Client: My target is the bacterial death-on-curing protein: MIEPEWILPSLVETIHQEQIDEHGGLAGVRDAGLLDSALARPRQLFSFGDPDLCDLAAAYAFGLARNHPFLDGNKRTAFVVCELFLVINKASLSADDETCIKTMLALASGSMTEQAYADWLRSVTRLVP

My starting design is a 78-residue minibinder: MKKYYSVFEQLLEDRPNGDEKAYKRFKRKVEEVIGLDDEEDPIEALKRKVEEAEGEGDEEERQFYKILLFRLEFLKSQ

Predicted structure:
């Protein structure tokens, strides 16, 4: 595949701040190393695997939700970054909010694997003409 | 005010589902955020803003406007 546009780390932090402002909780990075690792995960998958866009979006979601790099709002930030990565690469997620919440909770708790999350994304994502 | 704050929330609320109202709501939000009058085409304005941000080397602004642009184009095409 052609290298996708990656979400800038500064934009990830802006997205996090927005989630805290809207929904409450403590703003800020809990662990900068874990944040760096989460944001490197999709680039590493691109370099050493054979991913599609949904695999890469799932890597963002997995890294942010499971590494827990922020004080609060990690799940919401993970989902928003995942969805915005799809949008900026001309893909559109078409699932209702309840299903999006349930799958993110499952990913974060470990009851859904990263691969299963990517498969779910693939089933609900369309390329934009 | 934080220009990204309410727009990213609107993206979550306006996922493409064939809802004609989603296009109108998101279009209005974009016009508010980027400060357009009623006669400007927000898609053309967003294209200009992406180019301007690119020319200024402001990569965060460029990504922000590209996200708005691609979402608005998709909703319009539904």
């Amino acid at each position: 595949m052609i290298e996708p546009e990656w979400i800038l780390p500064s934009l990830v932090e802006t997205i996090h701040q927005e989630q805290i402002d809207e929904h409450g909780g403590l703003a800020g990075v809990r662990d900068a190393g874990l944040l760096d690792s989460a944001l490197a995960r999709p680039r590493q998958l691109f370099s050493f695997g054979d991913p599609d866009l949904c695999d890469l979006a799932a890597a963002y979601a997995f890294g942010l939700a499971r590494n827990h790099p922020f004080l609060d709002g990690n799940k919401r930030t993970a989902f928003v970054v995942c969805e915005l990565f799809l949008v900026i690469n001309k893909a559109s997620l078409s699932a209702d909010d309840e299903t999006c919440i349930k799958t993110m909770l499952a990913l974060a708790s470990g009851s859904m694997t990263e691969q299963a999350y990517a498969d779910w994304l693939r089933s609900v994502t369309r390329l934009v003409p | 005010m934080k220009k990204y704050y309410s727009v990213f929330e609107q993206l979550l609320e306006d996922r493409p589902n064939g809802d004609e109202k989603a296009y109108k709501r998101f279009k209005r939000k974009v016009e508010e955020v980027i400060g357009l009058d009623d006669e400007e085409d927000p898609i053309e304005a967003l294209k200009r803003k992406v180019e301007e941000a690119e020319g200024e080397g402001d990569e965060e602004e460029r990504q922000f406007y590209k996200i708005l642009l691609f979402r608005l184009e998709f909703l319009k095409s539904q």

Where does it sit?

Consultant: Binder helix 1 lies against target T14, I15, E18, E22 and L84, and the following loop reaches target E83 and D97. Binder helix 4 runs from target E5 and L8, across V87 and I88, to S92 and V128. All structures and outcomes here are computed predictions, not measurements.

Client: The first step is Q10E, in helix 1, where Q10 has no lasting contact with the target. Should it be avoided?

Consultant: Not necessarily; it's predicted to be neutral. The glutamate also stays clear of the target, which probably explains the tolerance. The starting sequence remains the working design, which changes only when an edit improves on it.

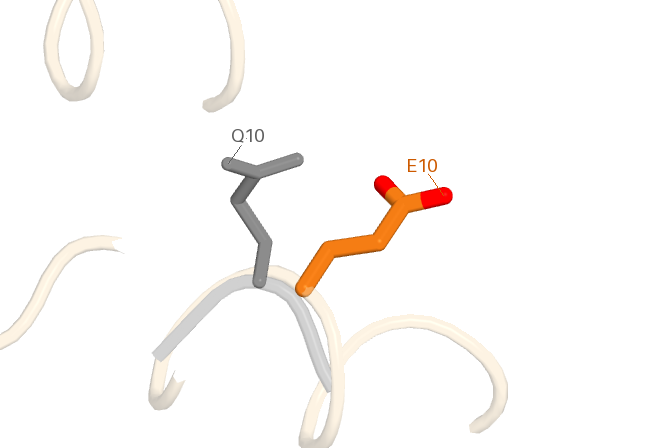
Q10E, with the old side chain gray and the new one orange; target residues, blue in other close-ups, are too distant to appear. These views use one predicted model apiece and draw its polar contacts as dashes; only those that persist from model to model count as bonds in the text.

Client: In helix 4, K66 forms a salt bridge with target E5 and rests against I88. Is K66G a stronger or weaker binder than the working design?

Consultant: Much weaker, by prediction. Glycine makes neither contact, and binder E60 loses its hydrogen bond to target S10. Glycine's flexibility may also destabilize the helix.

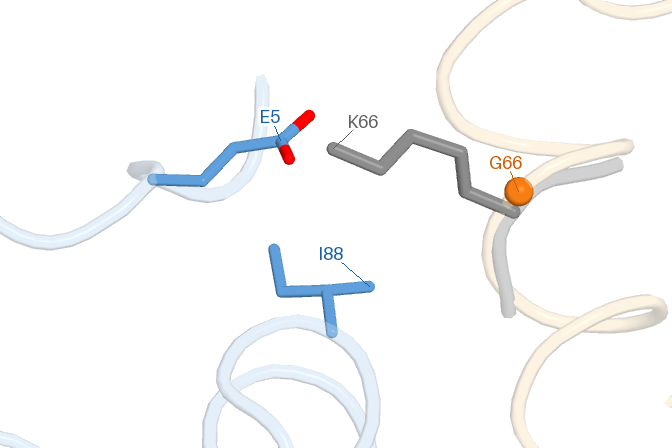
K66G, with target E5 and I88.

Client: Its neighbor I67 nestles among target L84, V87 and I88. With I67W, is binding tightened or loosened?

Consultant: Greatly loosened in the model, with no reliable bound arrangement emerging. Tryptophan is probably too bulky for this hydrophobic patch.

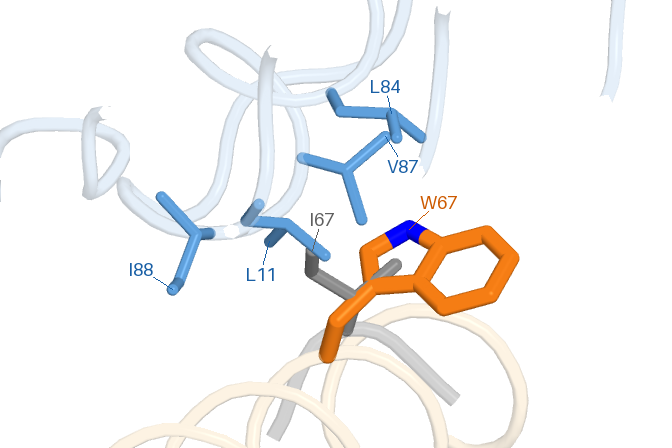
I67W laid onto the earlier design's pose, with target L11, L84, V87 and I88.

Client: F70, in helix 4, leans on target I88 and K90. How does binding shift, if at all, with F70Y?

Consultant: It isn't expected to shift. Tyrosine keeps both contacts and adds target V87, so one aromatic ring seems to serve about as well as the other.

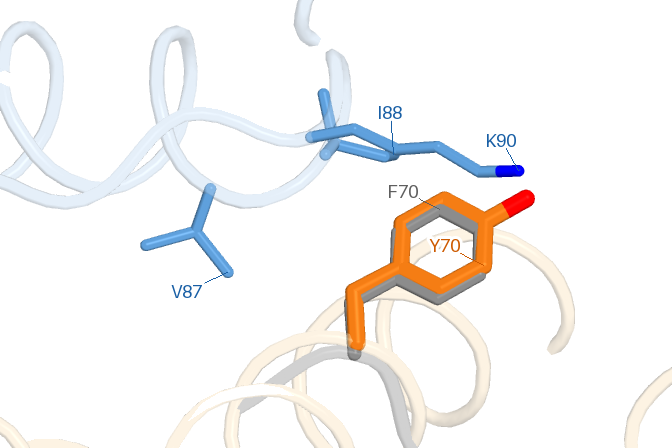
F70Y, with target V87, I88 and K90.

Client: E9, in helix 1, has no consistent target partner. Should E9Q be avoided?

Consultant: Not necessarily; predicted binding is about the same. Glutamine only grazes target E18, Q19 and H23, perhaps too lightly for the removed charge to matter.

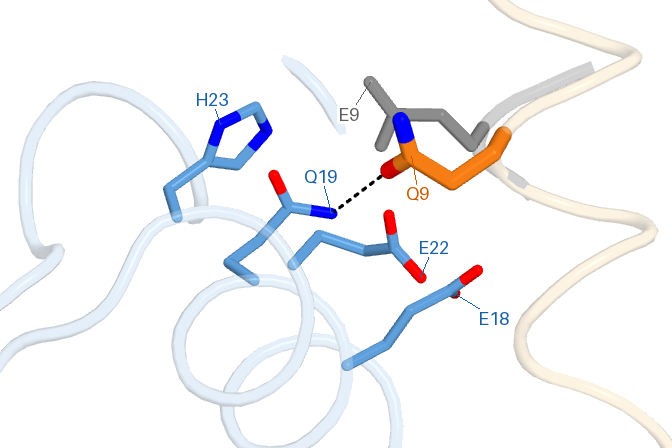
E9Q, with target E18, Q19, E22 and H23.

Client: Q63, in helix 4, hydrogen-bonds to target E5 and the backbone of W6 and L8, while touching L8 and I88. Is Q63Y stronger or weaker?

Consultant: Far weaker, as modelled. Tyrosine makes hydrophobic contacts and keeps the bond to target W6, but loses those to E5 and L8. Binder F8 also loses contact with target I15 and L84. The ring apparently cannot replace an amide that both donates and accepts hydrogen bonds.

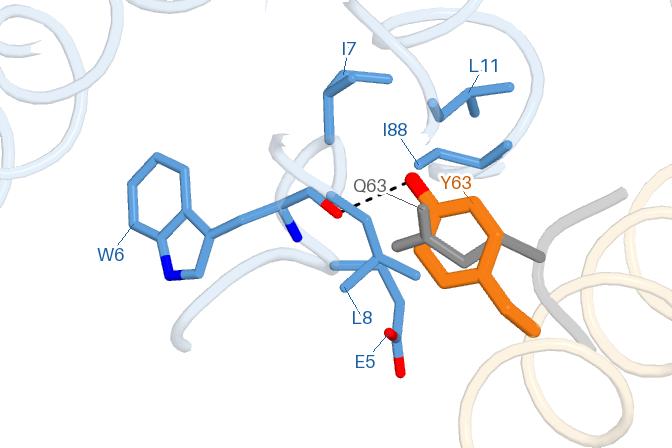
Q63Y, with target E5, W6, L8, L11 and I88.

Client: Q63R puts arginine in that same spot, beside target E5 and the W6 and L8 backbone. Is binding tightened or loosened?

Consultant: Sharply loosened, by the look of the prediction, and the binder cannot be placed with confidence. Arginine is longer and its side chain cannot accept a hydrogen bond, which may outweigh any attraction to target E5.

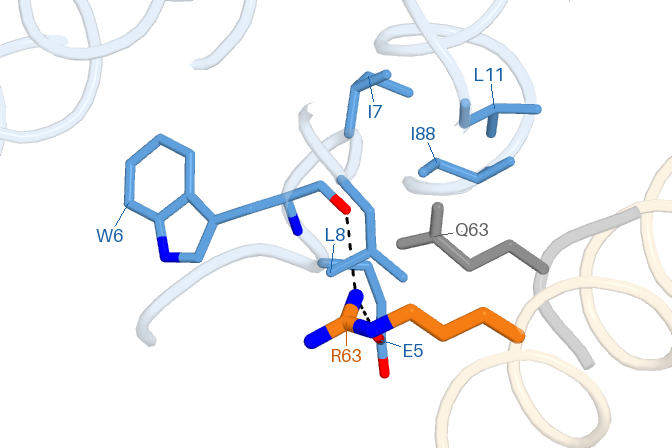
Q63R, with target E5, W6, L8 and I88.

Client: Y5, in helix 1, lies against target E18 and E22. Can you tell me how binding shifts with Y5K?

Consultant: It shows no real computed shift. Lysine touches target D21 instead, seemingly trading one surface contact for another, and forms no salt bridge despite the acidic surroundings.

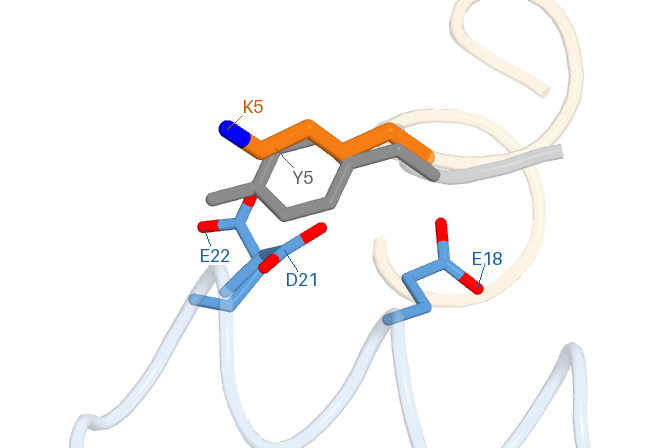
Y5K, with target E18, D21 and E22.

Client: V7, also in helix 1, makes no sustained target contact. Should V7Y be avoided?

Consultant: Not necessarily; the prediction is neutral. Tyrosine just brushes target E18, and although nearby contacts rearrange, the position looks too peripheral for extra bulk to help.

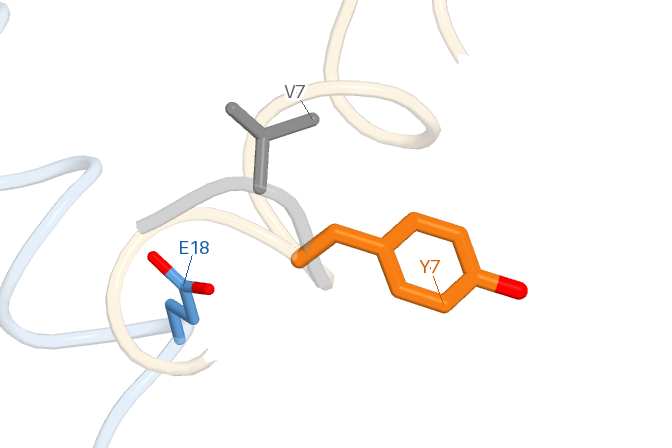
V7Y, with target E18.

Client: L12, in helix 1, skims target F79, V80, E83 and D97. Is L12N stronger or weaker?

Consultant: Neither; it's predicted to be on par with the working design. Asparagine still skims target E83 and D97. New contacts elsewhere, including a salt bridge from binder K2 to target E22, bring no net gain, for reasons that aren't clear.

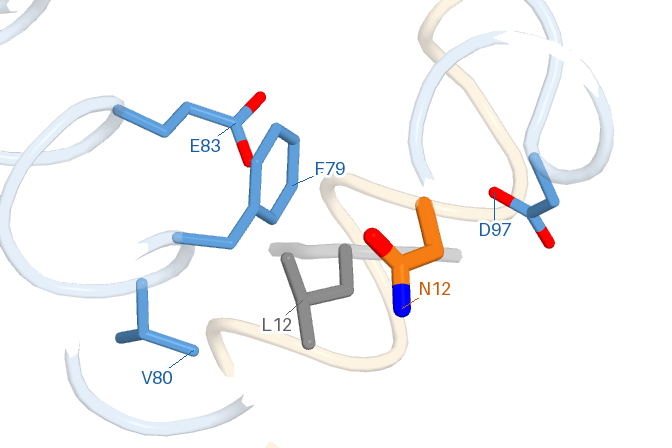
L12N, with target F79, V80, E83 and D97.

Client: Back at Q63, with its bonds to target E5, W6 and L8, does Q63K tighten or loosen binding?

Consultant: It loosens predicted binding greatly. Lysine forms a salt bridge with target E5 and keeps the W6 backbone bond, but loses the one to L8. Binder E60 also lets go of target L11 and T14. As with tyrosine and arginine, the likely problem is losing the amide's fit to the backbone.

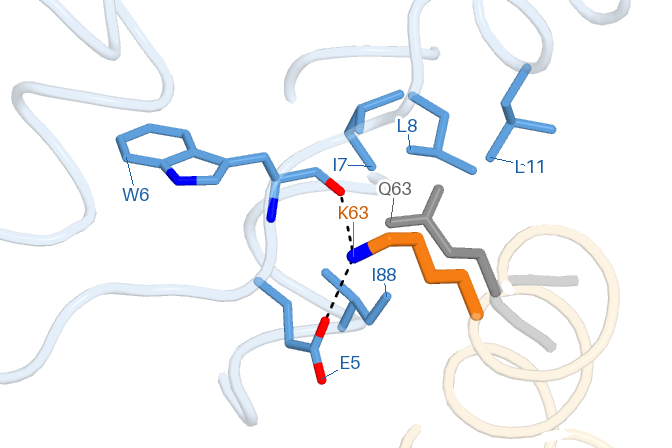
Q63K, with target E5, W6, L8 and I88.

Client: F70N removes the helix 4 ring that rests on target I88 and K90. How does binding shift, if at all?

Consultant: It shifts upward in the prediction, so F70N enters the working design. Asparagine hydrogen-bonds to the backbone of target V87 and I88 and sits against V87. These residues lie near a helix end, where free backbone carbonyls plausibly suit a short amide better than either ring. The gain comes despite binder K66 losing its salt bridge to target E5.

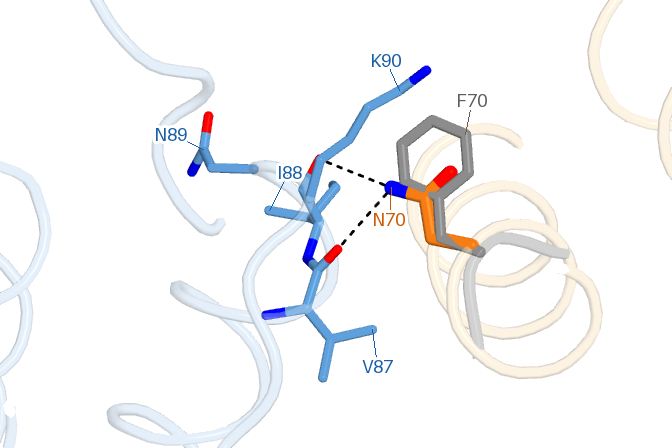
F70N, with target V87, I88, N89 and K90.

Client: R62, in helix 4, has its own salt bridge to target E5. Should R62N be avoided?

Consultant: Not necessarily; it's computed to be neutral. Asparagine hardly reaches target E5, and binder Q63 loses its bond to that residue, but binder K66 regains its salt bridge there, possibly compensating. R62 stays.

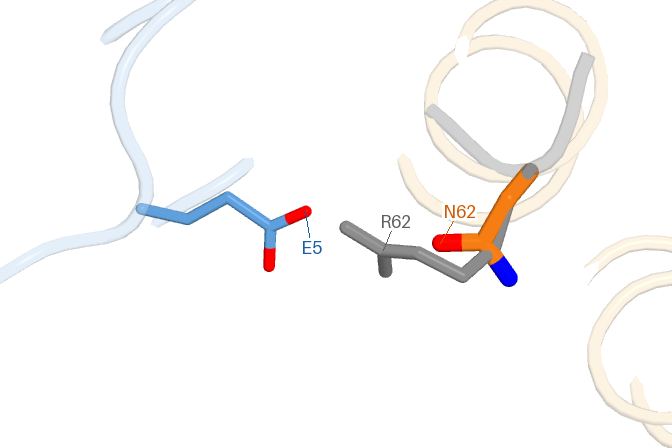
R62N, with target E5.

Client: F74, farther along helix 4, contacts target S92 and V128. Is F74L stronger or weaker?

Consultant: Neither, as modelled. Leucine retains only the contact with target V128, while binder R71 trades a bond to target S92 for contact with V87. A smaller hydrophobic side chain seems adequate at this edge, but F74 stays.

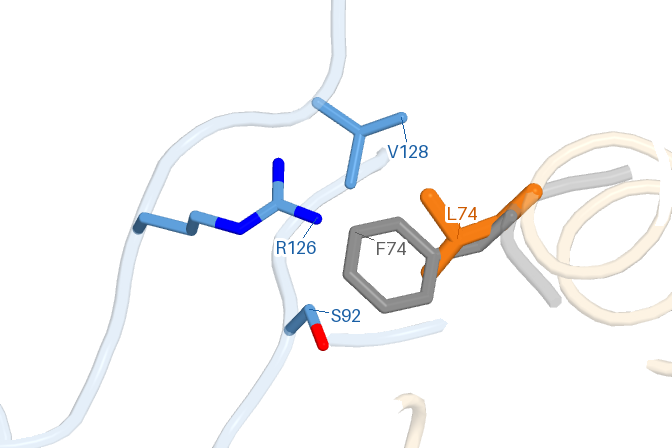
F74L, with target S92, R126 and V128.

Client: K3, in the loop before helix 1, has no stable target contact. With K3G, is binding tightened or loosened?

Consultant: Tightened, by the look of the model, and K3G joins F70N in the working design. The glycine backbone hydrogen-bonds to target E18, and binder Y5 gains a hydrogen bond to target R76. Glycine's freedom may let this end of the binder settle closer.

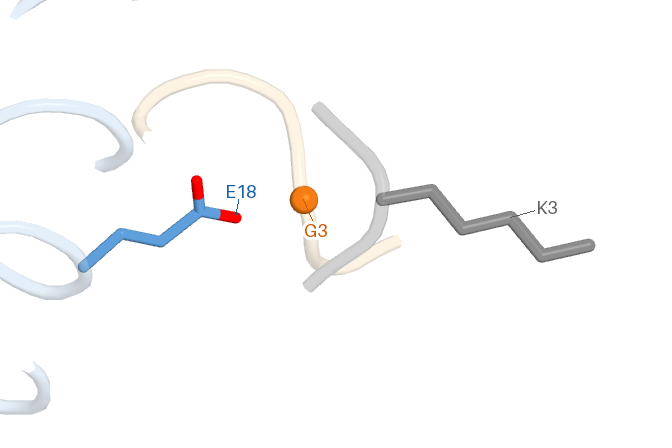
K3G, with target E18.

Client: Y5 now lies against target E18, Q19, E22 and H23. It hydrogen-bonds to H23 and R76 and, through its backbone, to E18. How does binding shift with Y5F?

Consultant: Downward, by prediction. Phenylalanine preserves the packing and the backbone bond but loses the bonds to target H23 and R76, which points to the missing hydroxyl. The neutral Y5K step belongs to an earlier design that lacks those bonds, so it probably has less to lose.

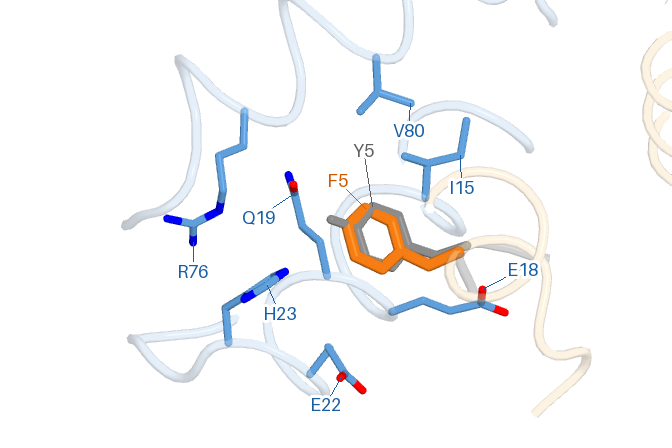
Y5F, with target E18, Q19, E22, H23 and R76.

Client: In this working design, Q63 still bonds to target E5 and the W6 and L8 backbone. Should Q63K be avoided here?

Consultant: Yes, predicted binding drops steeply again. The salt bridge to target E5 forms, but the L8 backbone bond goes, as does the bond from binder E60 to target T14. Charge pairing again seems a poor substitute for the amide's geometry.

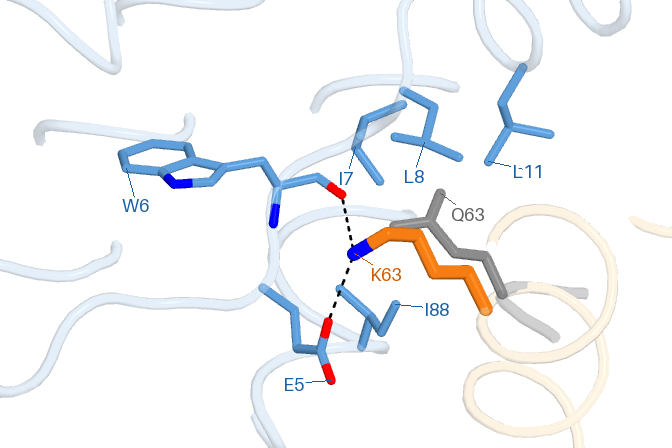
Q63K, with target E5, W6, L8, L11 and I88.

Client: I67 still sits among target L84, V87 and I88. Is I67R stronger or weaker than the working design?

Consultant: Far weaker in the prediction, with no trustworthy placement on the target. Arginine would push a long, charged side chain into a hydrophobic patch. Together with I67W, this suggests the site needs something both compact and nonpolar.

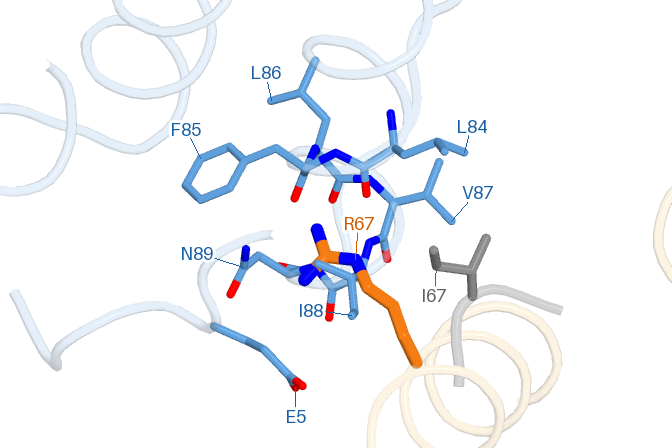
I67R laid onto the earlier design's pose, with target E5, L84, V87 and I88.

Client: Which design comes out best overall?

Consultant: The one carrying K3G and F70N, which is predicted to bind far better than the start: MKGYYSVFEQLLEDRPNGDEKAYKRFKRKVEEVIGLDDEEDPIEALKRKVEEAEGEGDEEERQFYKILLNRLEFLKSQ

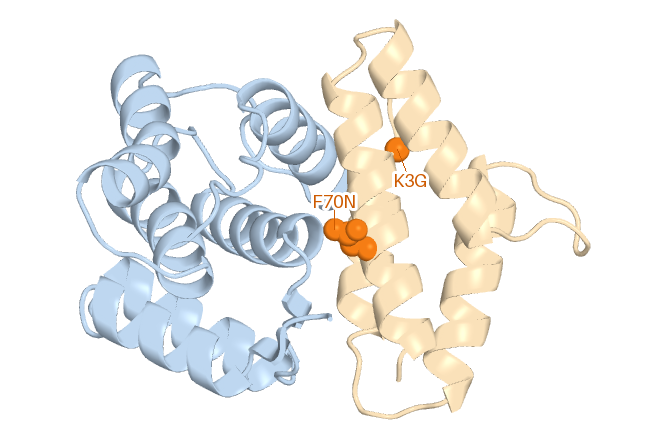
The final complex, with the target pale blue, the binder pale orange and the changed positions, K3G and F70N, as orange spheres.

Client: What does this target want from a binder?

Consultant: The predictions favor an interface anchored on binder helix 4. Q63 bonds to the backbone of target W6 and L8, I67 fits against target L84, V87 and I88, and N70 bonds to the backbone of target V87 and I88. That amounts to a compact hydrophobic side chain flanked by amides that pair with exposed backbone. Near the binder's N-terminus, they favor glycine at position 3 and, alongside it, tyrosine at 5, whose hydroxyl reaches target H23 and R76.

Binder F8 also rests on target I15 and L84, binder R15 pairs with target E83 and D97, and binder E60 bonds to target S10 and T14, though no step tests those positions directly.

Client: And what should a design avoid?

Consultant: The predictions disfavor tyrosine, arginine or lysine at binder position 63, tryptophan or arginine at 67, and removing the Y5 hydroxyl once it has partners. Glycine depends on its setting: it is favored in the loop at 3 but strongly disfavored in the helix at 66, where lysine touches target I88. The edits at 7, 9, 10, 12, 62 and 74 make little predicted difference. Although the site has many acidic residues, no edit that adds positive charge improves predicted binding; both gains come with new hydrogen bonds involving backbone.